Mutating a nanobody against ribosomal protein L7ae

The target is the 50S ribosomal protein L7ae from Oscillospiraceae: MMSYSKCAVKIMDKVYKALGLAKRAGKVKSGEKNCKDAIISGMAYLVILAEDISKNTHKNITDSCKYYNVEYVTFGNMLNLGHAIGNDFNACVAVCDEGLAGLVKKNLLQI

The starting binder is a 113-residue nanobody: QVQLVESGGGLVQPGRSLRLSCAASGYDIEYYLMAWYRQAPGKQRELVASIFFNFEAVYADSVKGRFTISRDNGKNTVYLQMNSLKPEDTAVYYCNVVFSDYWGQGTQVTVSS

Folding the sequences together gives this model.
């Protein structure tokens, strides 16, 4: 598991807040099946995978992202991803709006 | 367990090129944001370039058009191709797993006329 720096925690919080905004706008699909469906159908612009998910789930989702040319990144953990979108835990989140995916990416890239 | 090892630095004349490499172990870089930073003497560490998956790279304004970040997921390695080098590019260059405390030891690039 990746060791996050103190400075990164504040910036990670901005990523989680952007995901929460996307959820409130109705532009998030969550969970392995829903994320995969969004990837296949062309709805997903960015997929976030928790670092602490199973290898099987990680491979299943990232293989779909690669095949359908959807951007993806491993970020955070299931607890924090879940909380960001109003769930207890979540293995993955698909952002289904280009502008909101752009906002999430800007915070990930710290620009 | 996680290690990042930079290489490829050196002393070069202005206008020349260098290619930096960052070999990673303990992590699959394919799944993470990777970046190059640099720190000149007496200055704060600054972002040079970052690569978001295979689709998008971001560059500091001072290096746009001259530097190219890339990666080879099969070799678990990130590269920085530095063309048209200037004395202002003189710094220790570090690679980093973005958001992490994982940094390489750095490689010195010196551009001297």
């Amino acid at each position: 598991m990746m060791s996050y720096s103190k400075c990164a925690v504040k910036i990670m919080d901005k990523v989680y807040k952007a995901l929460g905004l996307a959820k409130r706008a109705g532009k998030v699909k969550s969970g392995e099946k829903n994320c995969k469906d969004a990837i296949i159908s062309g709805m997903a612009y960015l997929v976030i995978l928790a670092e602490d998910i199973s290898k099987n789930t990680h491979k299943n989702i990232t293989d779909s992202c690669k095949y359908y040319n959807v951007e993806y990144v491993t970020f955070g953990n299931m607890l924090n991803l879940g909380h960001a979108i109003g769930n207890d835990f979540n293995a993955c989140v698909a952002v289904c709006d280009e502008g909101l995916a752009g906002l999430v990416k800007k915070n990930l890239l710290q620009i | 367990q996680v290690q990042l090892v930079e290489s490829g630095g050196g002393l070069v004349q202005p206008g020349r090129s260098l290619r930096l490499s960052c070999a990673a172990s303990g992590y699959d870089i394919e799944y993470y944001l990777m970046a190059w930073y640099r720190q000149a003497p007496g200055k704060q560490r600054e972002l040079v370039a970052s690569i978001f998956f295979n689709f998008e790279a971001v560059y500091a304004d001072s290096v746009k058009g001259r530097f190219t970040i890339s990666r080879d997921n099969g070799k678990n390695t990130v590269y920085l191709q530095m063309n048209s080098l200037k004395p202002e590019d003189t710094a220790v260059y570090y690679c980093n797993v973005v958001f992490s405390d994982y940094w390489g030891q750095g490689t010195q690039v010196t551009v001297s006329s």

Numbering runs sequentially along each chain and follows no antibody scheme. In the starting complex, the binder's CDR1 lies across the target strand bearing Tyr72 and Thr74 and reaches His58, Thr62 and Lys66 on a helix. CDR2 faces target Glu71, Val73 and the C-terminal helix from Lys105 to Leu109. CDR3 follows the target's N-terminal loop, Met2 to Ser5, and meets a hydrophobic patch around Ile11, Met12 and Phe75.

All structures and outcomes here come from computed models, and none has been measured. Each trial mutates the incumbent, the best design so far, and is compared with it.

Trial 1. With E30W and Y32R, predicted binding is greatly reduced. In the incumbent, binder Glu30 forms a salt bridge with target Lys66 and a hydrogen bond with Tyr72, while binder Tyr32 rests on target Met2 and Thr74 and hydrogen-bonds to Glu51. The variant cannot be placed reliably. Losing either the carboxylate or the phenol ring could be responsible, and both mutations are dropped.

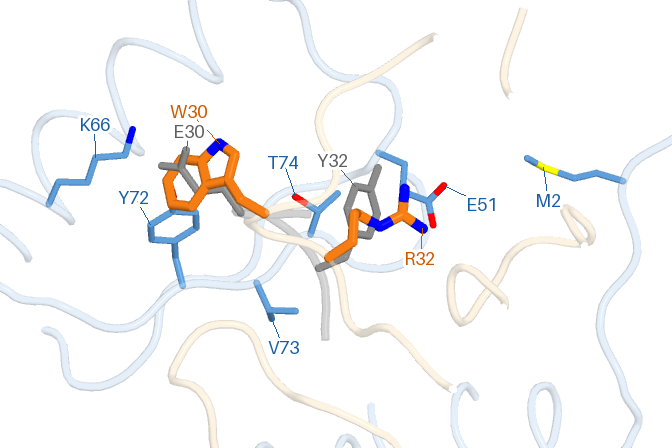
E30W and Y32R near target Met2, Glu51, Lys66 and Tyr72, with old side chains gray, new ones orange and target residues blue. Here and below, any dashes link polar atoms that lie close in one sampled model; the description keeps to bonds found in a majority of the models.

Trial 2. F99V reduces predicted binding. Binder Phe99 lies among target Tyr4, Ala8, Ile11, Met12, Phe75, Leu108 and Gln110, and its backbone pairs with that of Ser5. With valine, no dependable complex emerges. Valine is hydrophobic too, but probably too short to fill this pocket, so Phe99 stays.

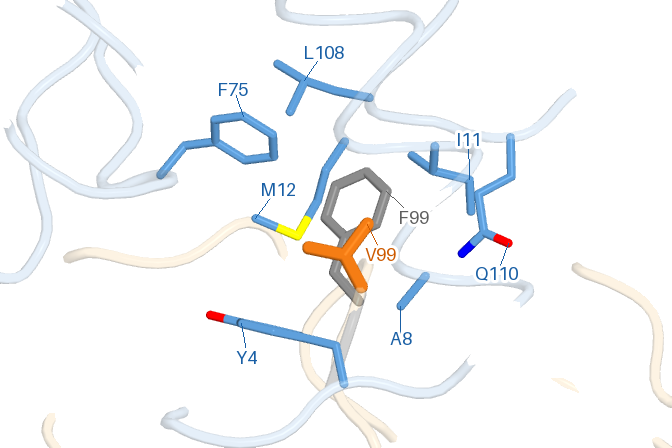
F99V among target Tyr4, Ala8, Ile11, Met12, Phe75 and Leu108.

Trial 3. Predicted binding is reduced by D101Y. Binder Asp101 sits against target Ser5 and makes a backbone hydrogen bond with Ser3. Tyrosine could in principle keep that bond, yet the variant's position is uncertain. Its ring may crowd the target's small, polar serines. The aspartate is retained.

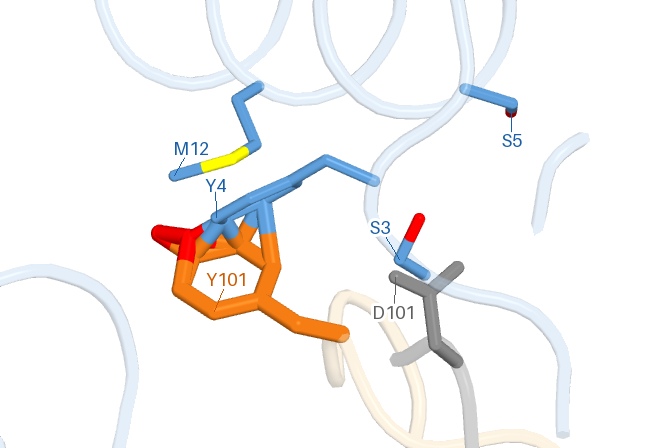
D101Y beside target Ser3, Tyr4, Ser5 and Met12.

Trial 4. Together, F53Y and F99T greatly reduce predicted binding. Binder Phe53 lies against target Glu71 and Tyr72, and binder Phe99 occupies the hydrophobic pocket. The variant has no trustworthy binding geometry. A small, polar threonine seems ill suited to that pocket, in keeping with trial 2, but the effect of Tyr53 cannot be separated out. Neither is kept.

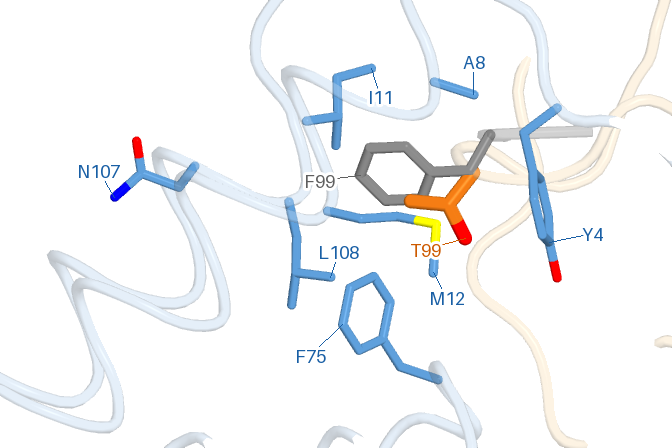
F99T with target Tyr4, Ile11, Met12, Phe75 and Leu108.

Trial 5. With L33V and F52L, predicted binding is greatly improved. Binder Leu33 touches target Leu108, whereas valine touches both Leu108 and Leu109. Replacing binder Phe52 with leucine gives up target Leu46, Glu71 and Leu108, keeps Val73 and Lys105, and adds Leu109. Hydrogen bonds also appear from binder Tyr37 to target Gln110 and from binder Ser50 to the backbone of target Leu109. The smaller hydrophobic side chains may let the target's C-terminal end settle closer, though the credit belongs to the pair. This variant becomes the incumbent.

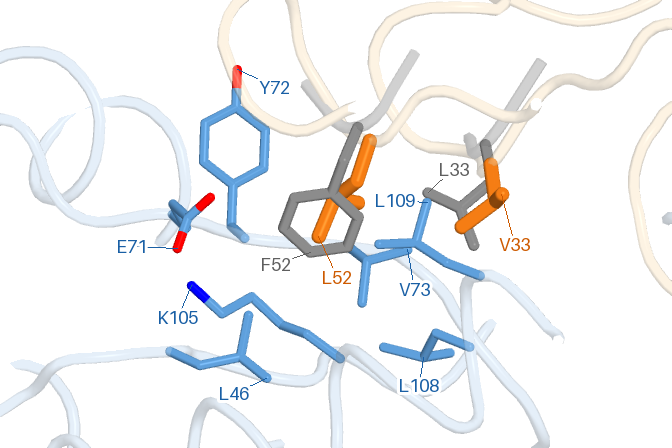
L33V and F52L facing target Leu46, Val73, Lys105, Leu108 and Leu109.

Trial 6. Y31R and F53I leave predicted binding greatly reduced. Binder Tyr31 nestles against target His58, Thr62 and Tyr72, with a backbone hydrogen bond to Thr74, and binder Phe53 also leans on target Tyr72. The variant finds no convincing placement. Removing both rings from around Tyr72 may cost too much packing, and the incumbent stands.

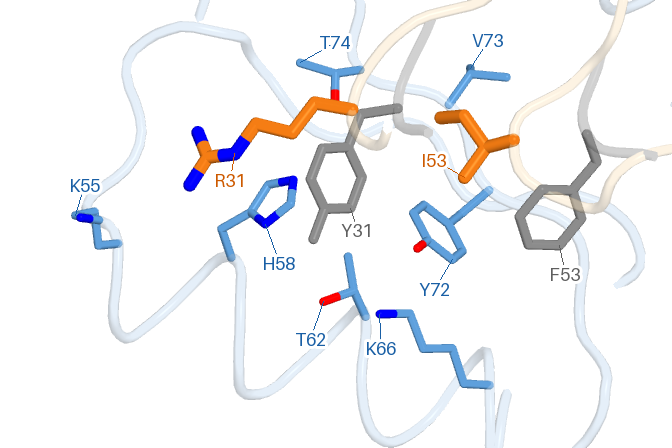
Y31R and F53I near target His58, Thr62, Lys66, Tyr72 and Thr74.

Trial 7. After I51W, predicted binding is essentially unchanged. Either side chain at binder position 51 only grazes target Leu109. Nearby, binder Phe55 gains contact with target Lys105, binder Leu52 loses Lys105 and Leu109, and binder Glu56 is no longer close to target Glu71. These shifts apparently balance, and Ile51 remains.

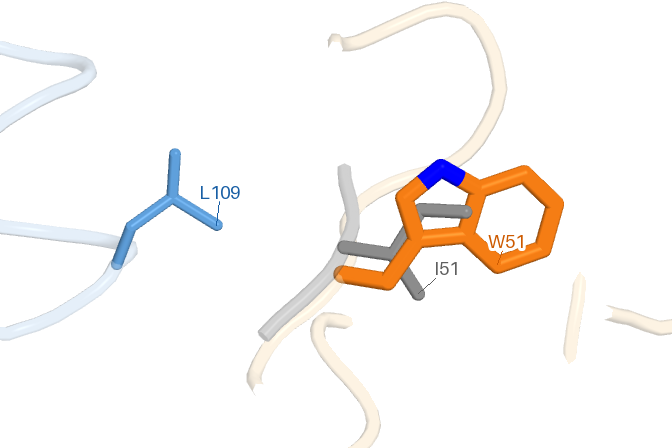
I51W and target Leu109.

Trial 8. Predicted binding is greatly reduced when Y27S is combined with Y32D. Both binder tyrosines cover target Met2, and Tyr32 also contacts Thr74 and hydrogen-bonds to Glu51. The modelled arrangement of the variant is unreliable. Short polar side chains would leave the methionine exposed, and aspartate would bring a negative charge toward Glu51. Either could matter, and both mutations are discarded.

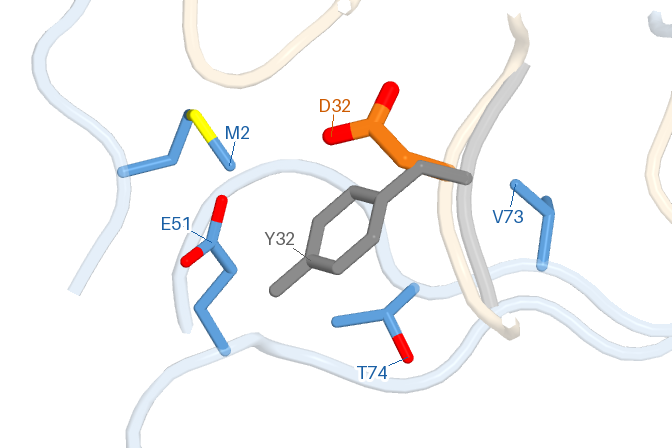
Y32D near target Met2, Glu51, Val73 and Thr74, with the variant laid onto the earlier design's pose.

Trial 9. The pair Y31W and L52Q greatly reduces predicted binding. Tryptophan enlarges the binder ring that fits against target His58, Thr62 and Tyr72. Glutamine puts a polar amide where binder Leu52 meets target Val73, Lys105 and Leu109. With no dependable structure for the variant, excess bulk and lost hydrophobic contact are both possible causes. The incumbent is retained.

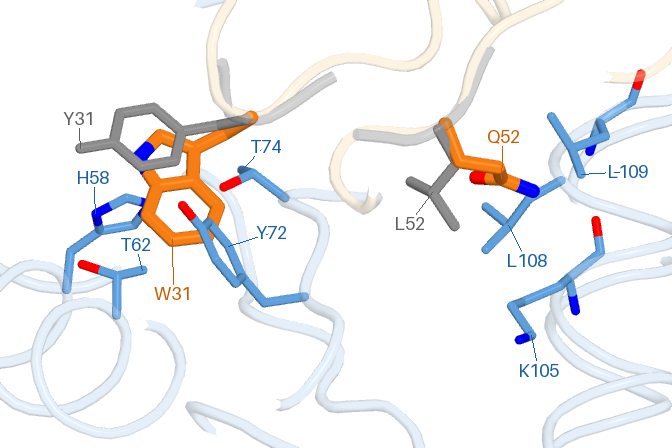
Y31W and L52Q near target His58, Thr62, Tyr72, Lys105 and Leu109, with the variant superimposed on the earlier design's pose.

Trial 10. E56S improves predicted binding. Binder Glu56 forms a salt bridge with target Lys105, but also lies close to the like charge of target Glu71. Serine hydrogen-bonds to both, using its backbone as well for Glu71, and binder Ser50 now rests against target Leu109. Relieving the repulsion and adding these bonds appears to be worth more than the salt bridge. Ser56 is carried forward.

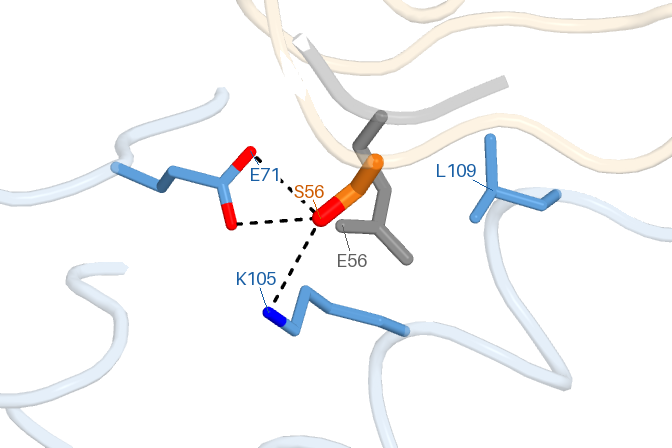
E56S with target Glu71, Lys105 and Leu109.

Trial 11. With S100Q, predicted binding is greatly reduced. Like the serine, binder Gln100 touches target Met2, and it adds a hydrogen bond to target Glu51. However, binder Tyr32 and Val97 both lose Met2, and binder Phe99 loses target Tyr4. The longer side chain seems to gain its bond by disturbing the packing around the target's N-terminal loop. Ser100 stays.

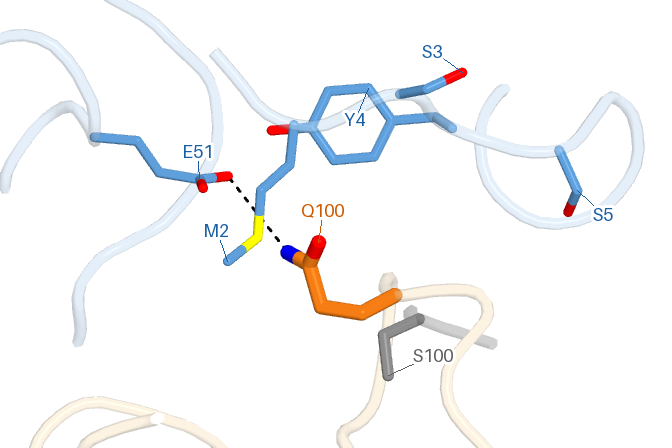
S100Q beside target Met2, Ser3, Tyr4, Ser5 and Glu51.

Trial 12. Y31H and V58G together reduce predicted binding. Binder His31 keeps target His58, Tyr72 and the backbone bond to Thr74, and gains a hydrogen bond to Tyr72, but loses Thr62. Binder Val58 lies on target Leu109, which glycine scarcely reaches. Hydrogen bonds from binder Glu30 to target Tyr72 and from binder Phe99 to target Ser5 vanish, as does the contact of binder Leu52 with Leu109. Thinner packing at either site could explain the result, and the pair is dropped.

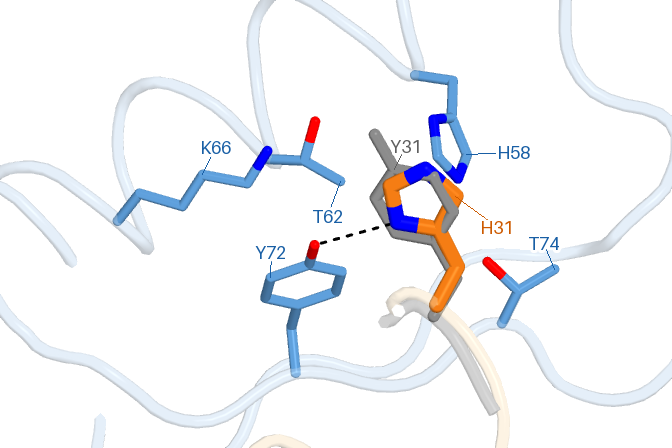
Y31H among target His58, Thr62, Lys66, Tyr72 and Thr74.

Trial 13. Predicted binding is greatly reduced by E30T with S50G. Threonine cannot reproduce the salt bridge from binder Glu30 to target Lys66, and may be too short to reach Tyr72. Glycine lacks the hydroxyl that binder Ser50 offers the backbone of target Leu109. The variant cannot be positioned with confidence, so the share of each loss is unknown. Both original residues remain.

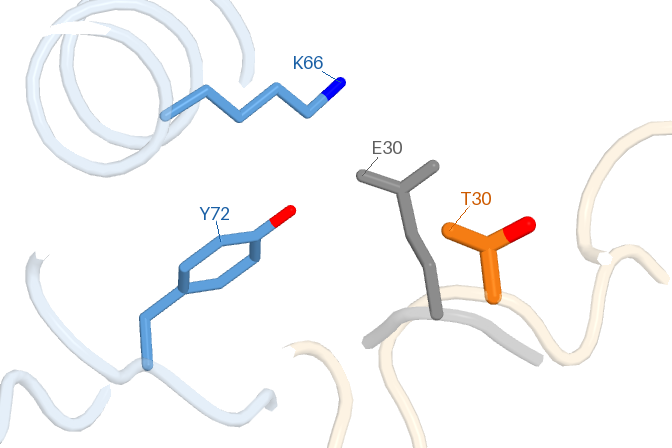
E30T near target Lys66 and Tyr72.

Trial 14. With F55D, predicted binding is improved. Binder Phe55 only brushes target Asn69 and Glu71, and aspartate introduces a like charge near Glu71. Binder Glu30 gains packing against target Tyr72, and binder Asp101 gains a hydrogen bond to target Ser3. Meanwhile, binder Leu52, Ser56 and Val97 lose their links to target Leu109, Lys105 and Met2, respectively. These contacts do not readily explain the gain, although a largely unused hydrophobic ring may be better replaced by a polar group. The variant becomes the incumbent.

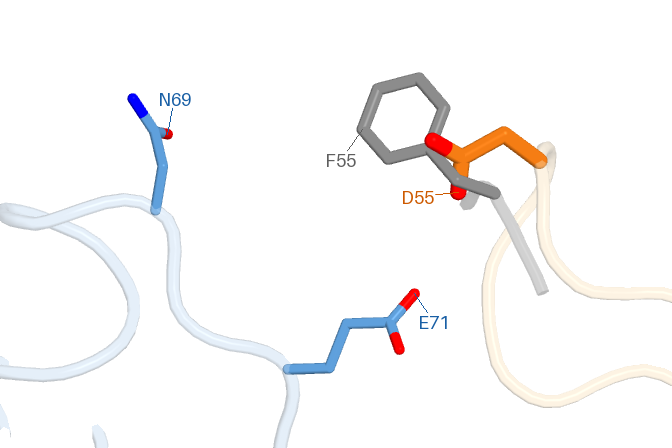
F55D beside target Asn69 and Glu71.

Trial 15. The combination of F53N and V98A improves predicted binding. Binder Phe53 lies against target Glu71 and Tyr72, whereas asparagine gives up Tyr72 and hydrogen-bonds to Glu71. Binder position 98 hardly meets the target with either side chain. Binder Asp55 is no longer close to Glu71, and binder Leu52, Val97 and Phe99 regain target Glu71, Met2 and Tyr4, respectively. Binder Ser100 loses Met2, and binder Asp101 loses its new bond to Ser3. An amide is a plausible partner for the target's carboxylate, but neither mutation is tested alone. Both are carried forward.

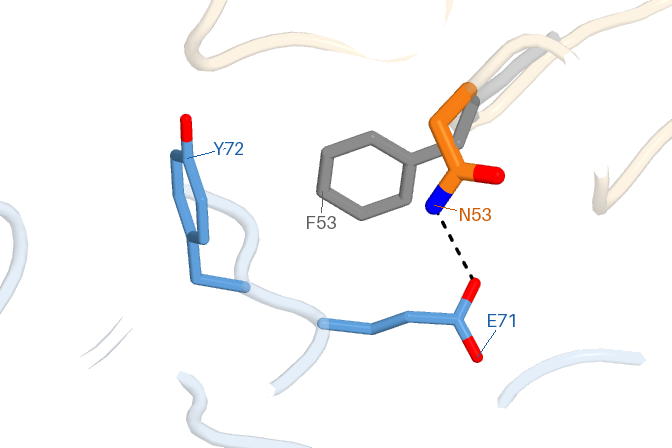
F53N next to target Glu71 and Tyr72.

Trial 16. L52R greatly reduces predicted binding. Binder Leu52 fits among target Glu71, Val73 and Lys105, and with arginine the complex becomes uncertain. Although arginine might pair with Glu71, it would also put a long, charged side chain against hydrophobic Val73 and near positive Lys105. Leucine is kept.

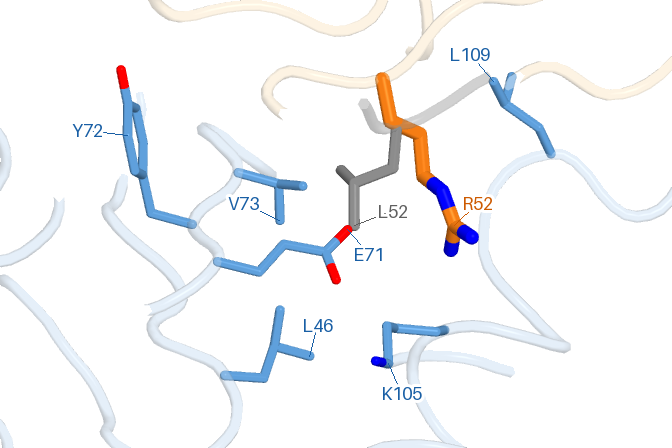
L52R among target Leu46, Glu71, Val73, Lys105 and Leu109.

Trial 17. With Y31W alone, predicted binding is greatly reduced. Binder Trp31 keeps the tyrosine's contacts and extends to target Lys66. Binder Val33 and Tyr37 also pick up target Leu108 and Gln110. However, binder Asn53 leaves target Glu71 for the backbone of Tyr72, and binder Phe99 loses target Ile111. The larger ring may shift the binder unfavorably, though the contacts hardly account for so large a drop. This mutation could by itself explain trial 9, and Tyr31 stays.

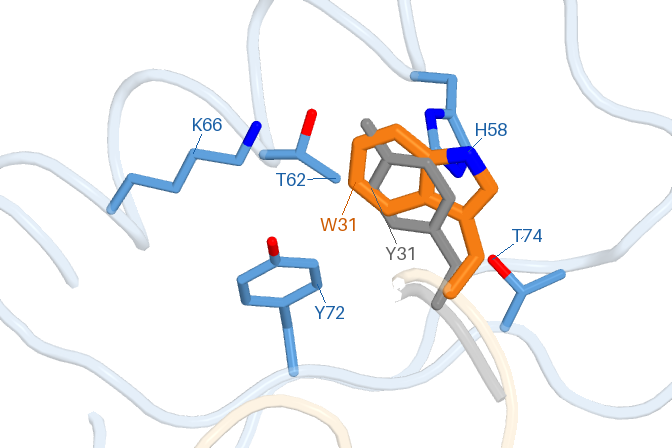
Y31W against target His58, Thr62, Lys66, Tyr72 and Thr74.

Trial 18. S56E and S100N together leave predicted binding greatly reduced. Binder Glu56 restores the salt bridge with target Lys105 at the expense of serine's hydrogen bond to Glu71. Binder Ser100 skims target Ser3 and Ser5, while asparagine makes no lasting contact. Binder Val33, Leu52 and Asn53 gain contacts, but binder Tyr27 and Tyr32 lose target Met2, and binder Glu30 loses its packing on target Tyr72. Trials 10 and 11 suggest that both mutations could contribute. The serines are retained.

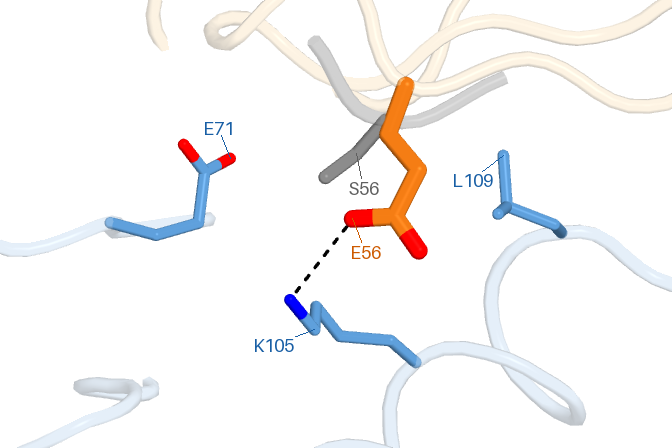
S56E facing target Glu71, Lys105 and Leu109.

Trial 19. Predicted binding is reduced by Y32S. Binder Tyr32 spans target Met2, Glu51 and Thr74 and hydrogen-bonds to Glu51, whereas serine merely grazes Val73. Binder Tyr27 and Val97 also lose Met2, and binder Asn53 loses its packing on target Glu71. New contacts from binder Tyr37 and Ser50 to target Ile111 apparently do not compensate. The ring probably both holds the hydroxyl within reach of Glu51 and helps to seat Met2. Tyr32 is kept.

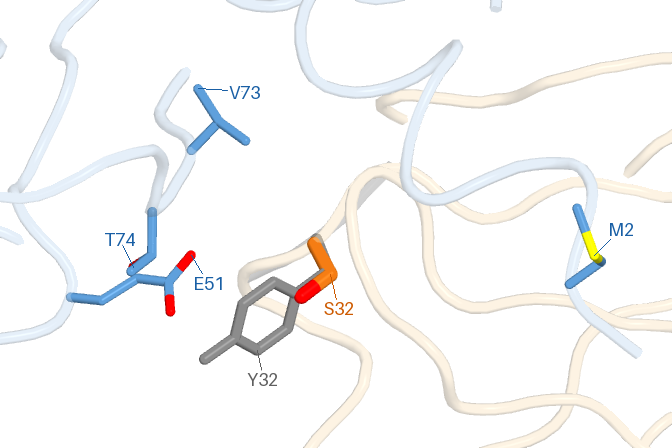
Y32S near target Met2, Glu51, Val73 and Thr74.

The best design is the incumbent from trial 15, carrying L33V, F52L, F53N, F55D, E56S and V98A. Its modelled interface is confident, and its predicted binding is greatly improved over the start.

Its sequence is: QVQLVESGGGLVQPGRSLRLSCAASGYDIEYYVMAWYRQAPGKQRELVASILNNDSAVYADSVKGRFTISRDNGKNTVYLQMNSLKPEDTAVYYCNVAFSDYWGQGTQVTVSS

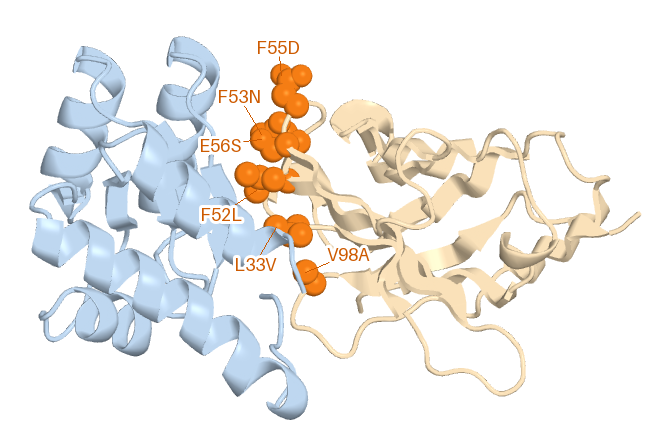
The whole final complex, with the target pale blue, the binder pale orange and side chains that differ from the start shown as orange spheres.

Against this target, the predictions favor aromatic anchors in CDR1 and CDR3. Binder Phe99 fills the pocket around target Ile11, Met12, Phe75 and Leu108. Binder Tyr31 fits against target His58, Thr62 and Tyr72, and binder Tyr32 links target Met2 with Glu51. Binder Tyr27 and Tyr102 help cover Met2, and binder Glu30 pairs with target Lys66, although none of these three is tested alone.

In and near CDR2, the predictions favor smaller side chains. Modest hydrophobic residues at binder positions 33 and 52 do well as a pair, with Leu52 against target Val73, while binder Ser50 and Val58 meet target Leu109. Target Glu71 appears best served by short, neutral hydrogen-bond donors, binder Ser56 and probably Asn53. At the peripheral binder position 55, aspartate is preferred to phenylalanine.

The predictions argue against shrinking binder Phe99 or Tyr32, enlarging Tyr31, placing arginine at 52 or glutamate at 56, and adding bulk at 100 or 101 beside the target's N-terminal loop. They favor a new contact only when the surrounding interface can accommodate it.